# Side-chain substitutions in a minibinder against a *Hafnia* antiterminator Q family protein

The surface covered by the binder belongs to an antiterminator Q family protein from *Hafnia*. It is largely helical, with adjoining loops, and mixes aromatic and aliphatic side chains with several acidic ones. The 67-residue minibinder meets it mainly through its first helix, with further contacts from its second. All structures and binding effects described here are computed, and none is measured experimentally.

Target sequence: MRDIQKVLDMWGAWVASDSNGVDWPRVAAGFKGITPPPRKSRQQCCDDDGIAIDTAVGRLKNHNYDSYELLILYYVLRVPFRKIGKMKHCSDTHICKRIQAAEGFIDGCLAMAGITLELDC

Starting binder sequence: SRLFRLSISFGHALRIHEVIDRKAAELRRRSTSGRARRKIRRYRRRLRELKAEMERLVKEIDEVKNQ

Modelled complex:
């Protein structure tokens, strides 16, 4: 049985880990903060795992963009449920439930593809 | 809100592009097998898709900023 929260936490750290974020000329100067510096104690998945997990996240993005955004906010940017709730005018309990549904979607994608991650060991 | 969403998608696409570009270069240096060549071709296809996505996002971000 896969620990999908651990999977997504390690994927999120992996996405966020590059402090050398690209400085696109003028495109997102005021919004470059969406790629925060890596947290010092966050465990990252390997690149092969990250790419596999990210493929499932891309399927969620196409299926339900709002759910994808929640995974980025919580797992990549480490925005707590309470702050996400304030941003979206929802309770933190509602945000938690929506994130749990998104987690189930990713877990289902990985299961259907028969994907075994290195972190599963 | 919309500009924030576009910026998230852009940052995410950029990060994945950087990783796959590095993986393709590493694999090219390490192996010349047919299996490696097929994997590099798949990586390059995904890199083209990510670049196209980032170009679309740049245009949308510019449009939002001009409103």
């Amino acid at each position: 049985m896969r620990d999908i929260q651990k999977v997504l936490d390690m994927w999120g750290a992996w996405v966020a880990s590059d402090s050398n974020g690209v400085d696109w000329p003028r495109v997102a100067a005021g919004f470059k903060g969406i790629t925060p510096p890596p947290r010092k104690s966050r465990q990252q998945c390997c690149d092969d795992d990250g790419i596999a997990i990210d493929t499932a996240v891309g399927r969620l993005k196409n299926h339900n963009y709002d759910s994808y955004e929640l995974l980025i906010l919580y797992y990549v940017l480490r925005v707590p449920f309470r702050k996400i709730g304030k941003m979206k005018h929802c309770s933190d309990t509602h945000i938690c439930k929506r994130i749990q549904a998104a987690e189930g979607f990713i877990d289902g994608c990985l299961a259907m593809a028969g994907i075994t991650l290195e972190l599963d060991c | 809100s919309r500009l924030f969403r576009l910026s998230i998608s852009f940052g995410h696409a950029l990060r994945i592009h950087e990783v796959i570009d590095r993986k393709a270069a590493e694999l090219r240096r390490r192996s010349t097998s047919g299996r490696a060549r097929r994997k590099i071709r798949r990586y390059r296809r995904r890199l083209r898709e990510l670049k196209a996505e980032m170009e679309r996002l740049v245009k949308e971000i510019d449009e939002v900023k001009n409103q």

Each mutant carries one substitution in the binder and is compared with the best design so far, initially the starting sequence.

## 1. Mutant I16L

For I16L, we would expect weaker binding than for the starting design. Ile16, in the binder's first helix, rests against the target's Trp14 and Asp54, whereas leucine only grazes them. Binder His12 also loses contact with target Ile72, and binder Arg46 loses its hydrogen bond to target Thr55. The two side chains are isomers, which suggests that shape matters here. Isoleucine stays.

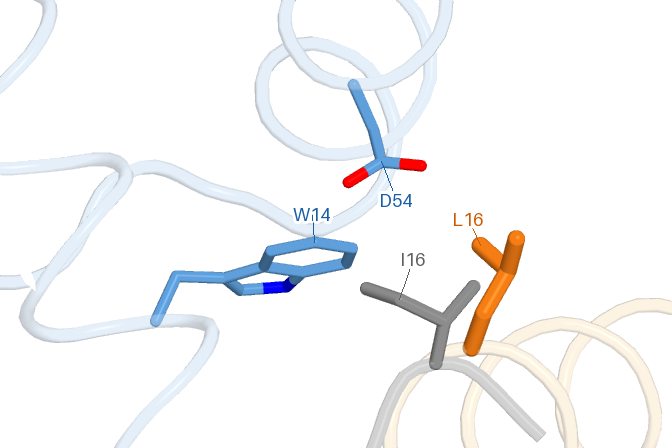
The I16L substitution beside target Trp14 and Asp54, with the old side chain in gray, the new one in orange and target residues in blue. Here and below, any dashes link polar atoms that lie close in one sampled model; the text counts only contacts that most of the models share.

## 2. Mutant R15M

The R15M mutant is predicted to bind about as well as the starting design. Arg15, in the first helix, hydrogen-bonds to the target's Ser17 and to the backbone of its Trp14 and Val15. Methionine gives up these bonds but lies against target Trp14, Val15, Asn20 and Val22. Nonpolar contact may compensate for the polar interactions lost. The substitution is not adopted.

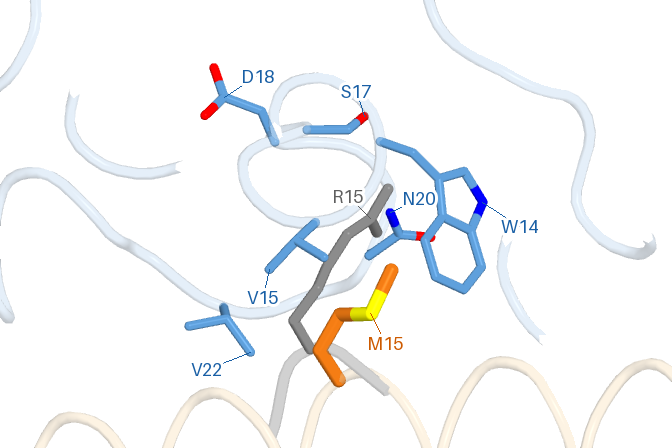
R15M with target Trp14, Val15, Ser17, Asn20 and Val22.

## 3. Mutant S9T

According to the model, S9T probably raises affinity for the target. Serine and threonine at this first-helix position both hydrogen-bond to target Tyr65, while binder Arg15 loses its bond to the backbone of target Val15. The contacts therefore do not explain the gain, although the added methyl group might help orient the hydroxyl. This mutant becomes the best design so far.

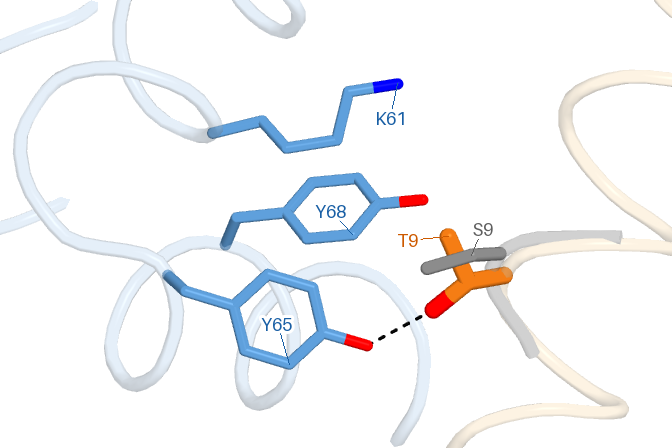
S9T with target Lys61, Tyr65 and Tyr68.

## 4. Mutant L14S

In predicted binding, L14S matches the best design so far. The binder's Leu14 leans on Gly21 and Val22 in a target loop, and the smaller serine merely brushes Val22. This hydrophobic contact apparently contributes little. Leucine is retained.

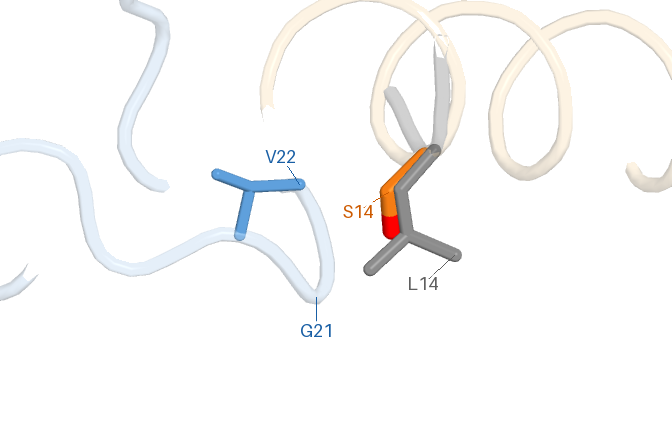
L14S beside target Gly21 and Val22.

## 5. Mutant E18D

Applied to the best design so far, E18D is predicted to leave binding unchanged. Binder Glu18 hydrogen-bonds to target Ser19 and the backbone of Asn20. The shorter aspartate still touches and hydrogen-bonds to Asn20, and binder Arg15 picks up a bond to Ser19. The target loop seems to accept either arrangement, and Glu18 remains.

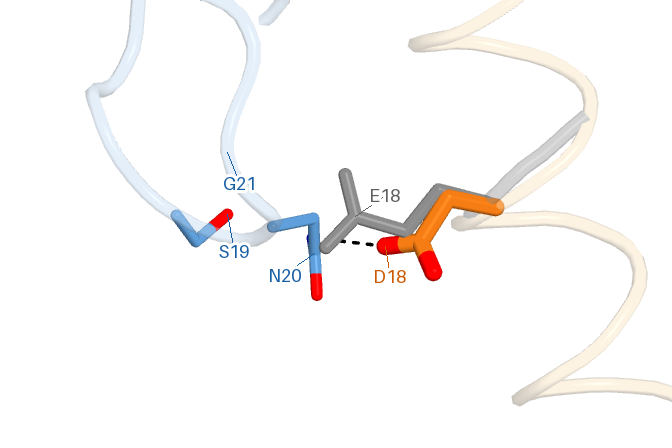
E18D with target Ser19, Asn20 and Gly21.

## 6. Mutant I16K

For I16K, we would expect far weaker binding than for the best design so far. Isoleucine's contacts with target Trp14 and Asp54 have no counterpart to examine, because the mutant cannot be placed reliably on the target. Although Asp54 might seem a natural partner for lysine, a long, charged chain is plausibly a poor replacement for a compact nonpolar one here. The substitution is discarded.

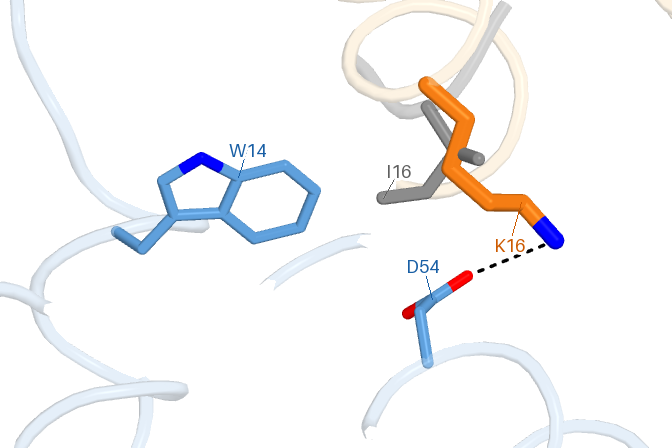
I16K beside target Trp14 and Asp54.

## 7. Mutant Y43H

The Y43H mutant is expected to bind much as the best design so far does. Neither tyrosine nor histidine at this second-helix position keeps a persistent contact with the target in this comparison, which may explain why the exchange matters little. Tyr43 is kept.

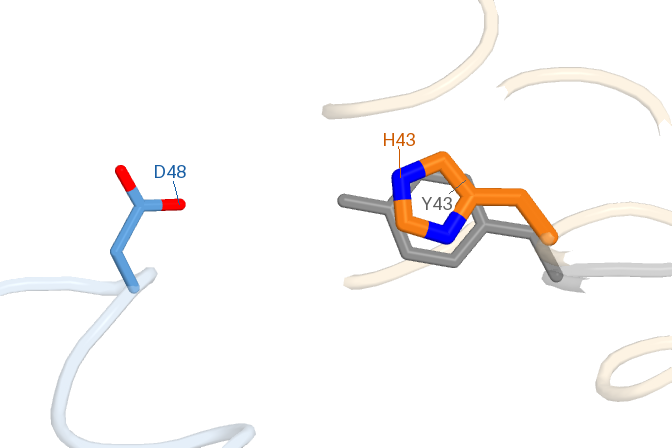
Y43H near target Asp48.

## 8. Mutant E53M

According to the model, E53M probably lowers affinity. Glu53, in the binder's second helix, forms a salt bridge with target Lys61, whereas the uncharged methionine hardly reaches that residue. Loss of the charge pair is the likely cause, and glutamate stays.

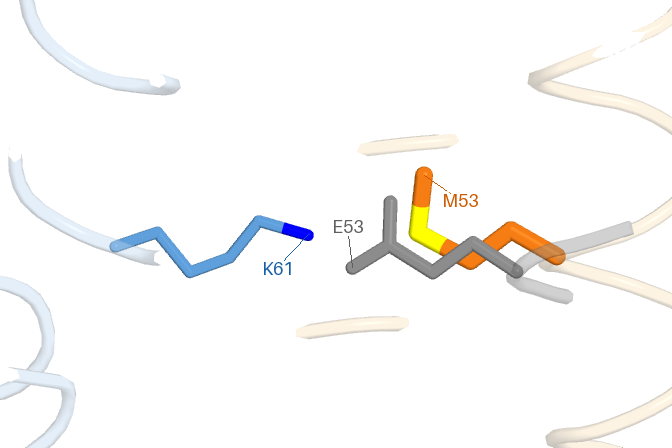
E53M opposite target Lys61.

## 9. Mutant H12S

In predicted binding, H12S falls far below the best design so far. Binder His12 sits against target Val15 and Tyr68 and hydrogen-bonds to Asp54 and Tyr68. With serine, no dependable arrangement of the complex emerges. An imidazole ring offers both a flat contact surface and polar nitrogens, and serine is presumably too short to fill either role. His12 is retained.

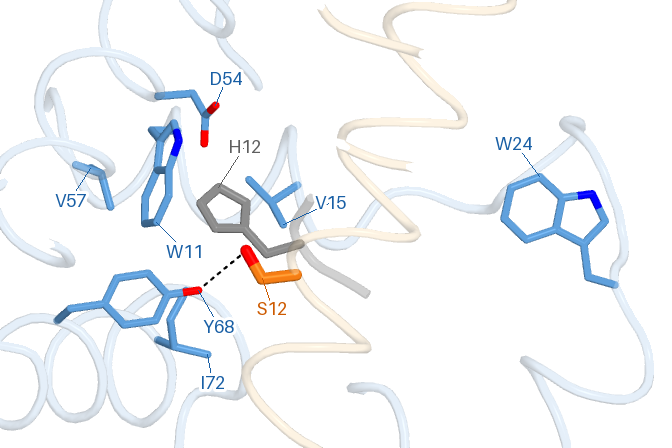
H12S among target Val15, Trp24, Asp54, Tyr68 and Ile72.

## 10. Mutant I16R

Applied to the best design so far, I16R is predicted to disfavor binding strongly. As with lysine, the model finds no trustworthy binding mode to compare with isoleucine's fit against target Trp14 and Asp54. The nearby acid evidently does not make this a good site for a long cationic side chain. Arginine is not carried forward.

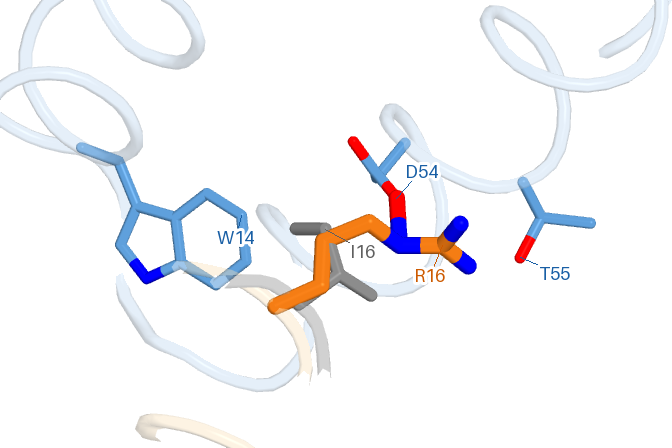
I16R with target Trp14, Asp54 and Thr55.

## 11. Mutant I16W

For I16W, we would expect much weaker binding than for the best design so far. Replacing the isoleucine next to target Trp14 and Asp54 again leaves the binder's placement uncertain. Tryptophan is largely nonpolar, so charge cannot account for every loss at this position; the space may simply be too small for an indole ring. Ile16 remains.

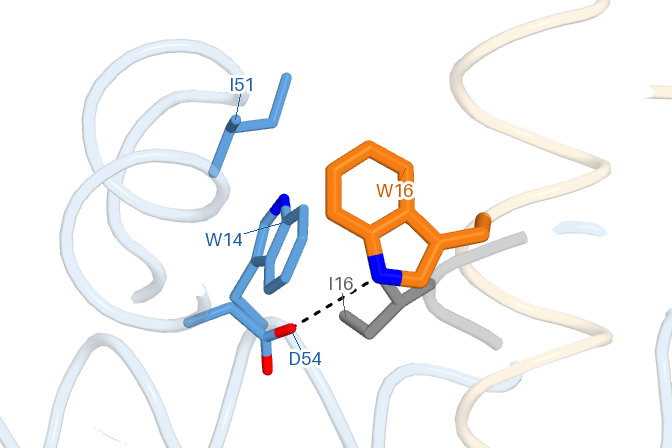
I16W with target Trp14, Ile51 and Asp54.

## 12. Mutant V19H

The V19H mutant is predicted to bind far more tightly than the best design so far. Val19, in the first helix, touches target Trp14, Asp47 and Ile51. Histidine keeps only the Trp14 contact and adds a hydrogen bond to that residue's backbone.

Elsewhere, binder Phe4 gains contact with target Met87, and binder Glu26 comes near the like-charged target Asp47. Binder Arg15 settles against target Trp24 while losing its bonds to Ser17 and the Trp14 backbone. A larger side chain may seat better against Trp14, but so many shifts make the cause hard to assign. V19H is carried forward.

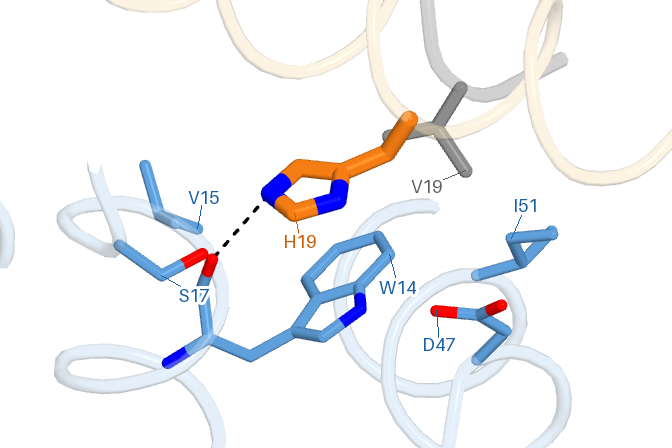
V19H with target Trp14, Ser17, Asp47 and Ile51.

## 13. Mutant H19L

According to the model, H19L probably leaves affinity unaltered. Leucine preserves the contact with target Trp14 but cannot make histidine's hydrogen bond to its backbone. Binder Arg15 gains bonds to target Ser17 and the Asp18 backbone, binder Leu14 meets target Gly21, and binder Phe4 loses target Ile34 and Met87.

Histidine's hydrogen bond thus appears dispensable. Both residues are larger than valine, so their shared advantage may lie in how they fit against Trp14. His19 stays.

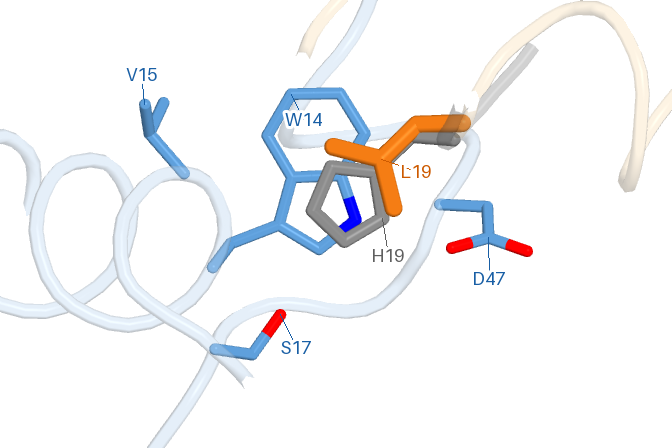
H19L with target Trp14, Val15, Ser17 and Asp47.

## 14. Mutant I16L

In predicted binding, I16L, now made alongside Thr9 and His19, trails the best design so far. This time leucine maintains isoleucine's contacts with target Trp14 and Asp54, so the contacts alone do not explain the decline. A finer preference for isoleucine's branching is plausible, and isoleucine is kept.

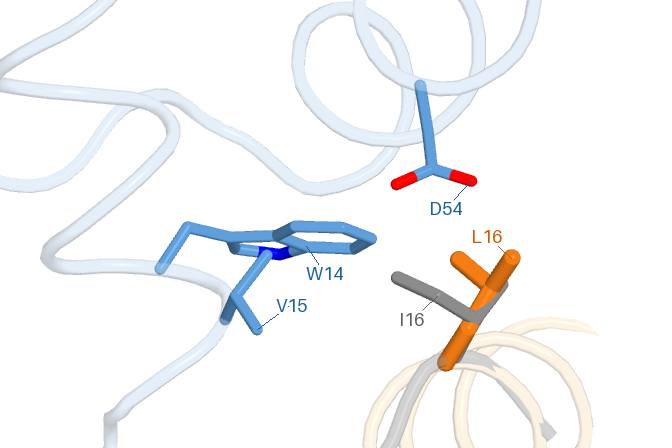
I16L with target Trp14, Val15 and Asp54.

## 15. Mutant K23R

Applied to the best design so far, K23R is predicted to favor binding. In that design, Lys23 of the first helix lies against target Asp47. Arginine keeps this contact, reaches target Ile51 and forms a salt bridge with target Asp48. Its longer reach and broad guanidinium group probably suit this acidic patch.

Further away, binder Phe4 loses contact with target Ile34 and Leu73, and binder Arg5 is no longer close to the like-charged target Lys88. The mutant becomes the best design so far.

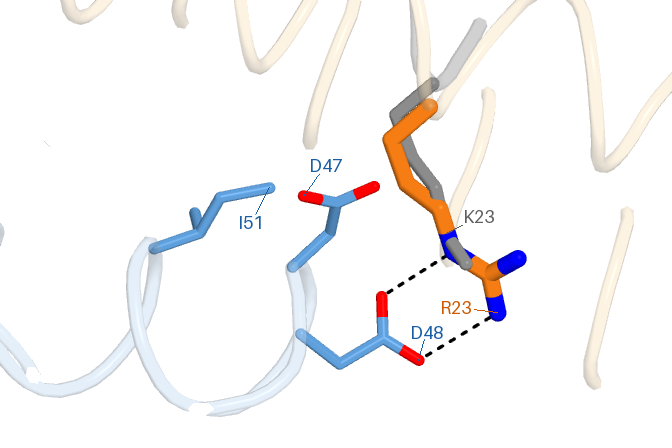
K23R with target Asp47, Asp48 and Ile51.

## 16. Mutant E26R

For E26R, we would expect binding on par with the best design so far. Binder Glu26 lies close to target Asp47, a potentially repulsive pairing. Arginine removes it but makes no lasting contact of its own, which suggests that the repulsion costs little. The substitution is not adopted.

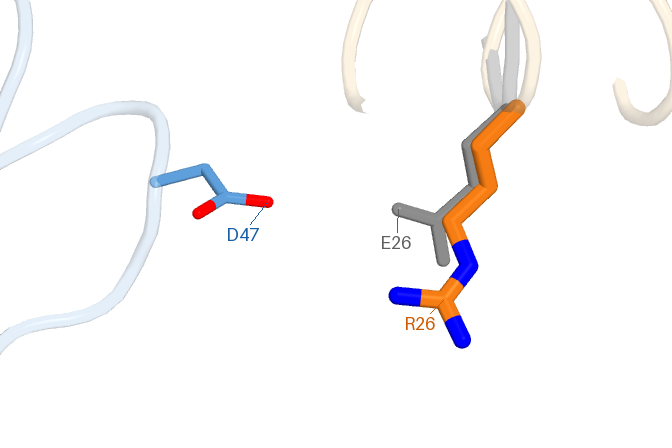
E26R near target Asp47.

## 17. Mutant I16N

The I16N mutant is predicted to bind less tightly than the best design so far. Asparagine hydrogen-bonds to target Asp54 but gives up isoleucine's close fit against Trp14 and Asp54. Binder His19 gains a bond to target Ser17, and binder Arg5 pairs with target Glu69 while approaching the like-charged Lys88. The new polar interactions apparently do not repay the lost nonpolar contact, so Ile16 stays.

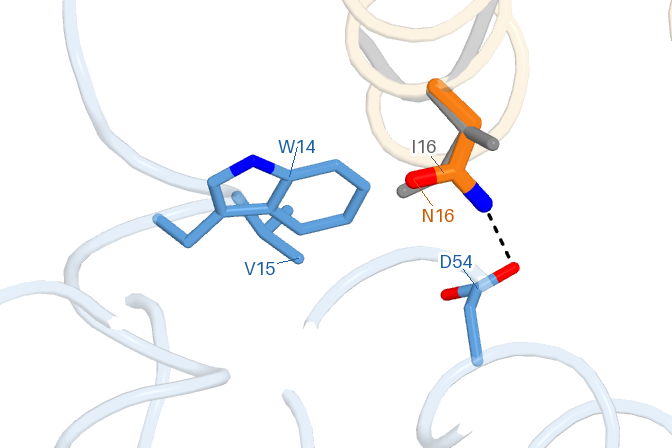
I16N with target Trp14, Val15 and Asp54.

## 18. Mutant E18G

According to the model, E18G probably has little effect on affinity. Binder Glu18's hydrogen bond to target Ser19 gives way to one from the glycine backbone to target Asn20. Binder Phe10 and Arg15 gain contacts with target Pro25 and Val15, respectively, while binder Phe4 loses target Glu69 and binder Arg5 nears target Lys88. Together with E18D, this implies that the side chain here matters little. Glu18 is retained.

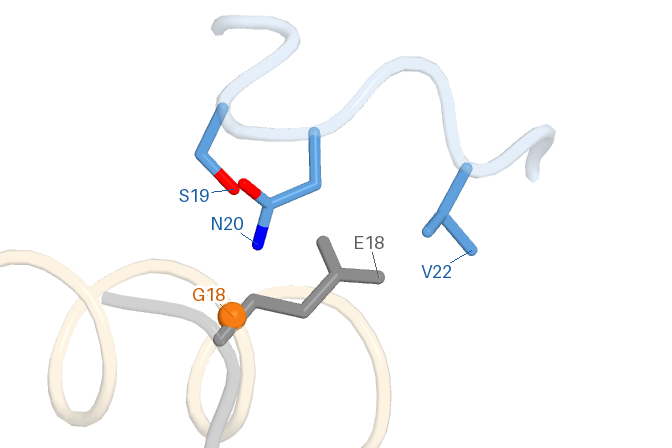
E18G with target Ser19, Asn20 and Val22.

## The best design and what the target wants

The best design overall carries S9T, V19H and K23R. It is predicted to bind far better than the starting design, and its interface is modelled with confidence.

Final binder sequence: SRLFRLSITFGHALRIHEHIDRRAAELRRRSTSGRARRKIRRYRRRLRELKAEMERLVKEIDEVKNQ

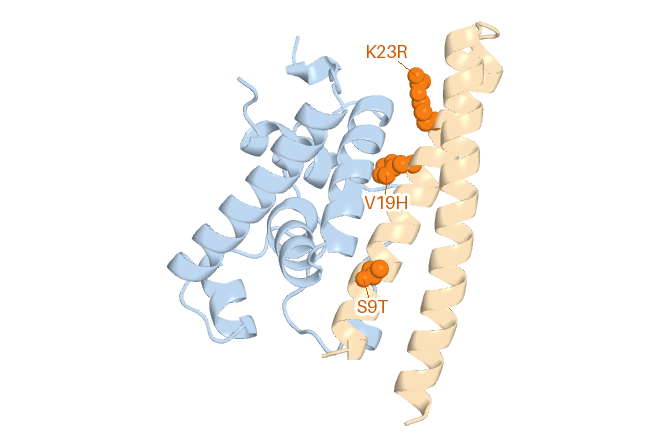
The final complex, with the target in pale blue, the binder in pale orange and the side chains that differ from the start as orange spheres.

The predictions favor an interface built around binder positions 12, 16 and 19. Position 12 suits histidine, which in the final model touches target Trp24, Tyr68 and Ile72 and hydrogen-bonds to Asp54 and Tyr68. Position 16 prefers isoleucine, against target Trp14 and Asp54, over every alternative tried. Position 19 does better with histidine or leucine against target Trp14 than with valine.

Around this center, the predictions favor threonine at binder position 9 beside target Tyr65, arginine at 23 facing target Asp47 and Asp48, and glutamate at 53 opposite target Lys61. Binder Arg5, Arg22, Lys39 and Arg46 also pair with target acids in the final model, though their importance is untested. Binder positions 14, 15, 18, 26 and 43 tolerate the substitutions tried.

The changes to avoid, on these predictions, are above all a long charged or bulky residue at binder position 16 and serine at 12. Leucine or asparagine at 16 and loss of the salt bridge at 53 are smaller but clear setbacks.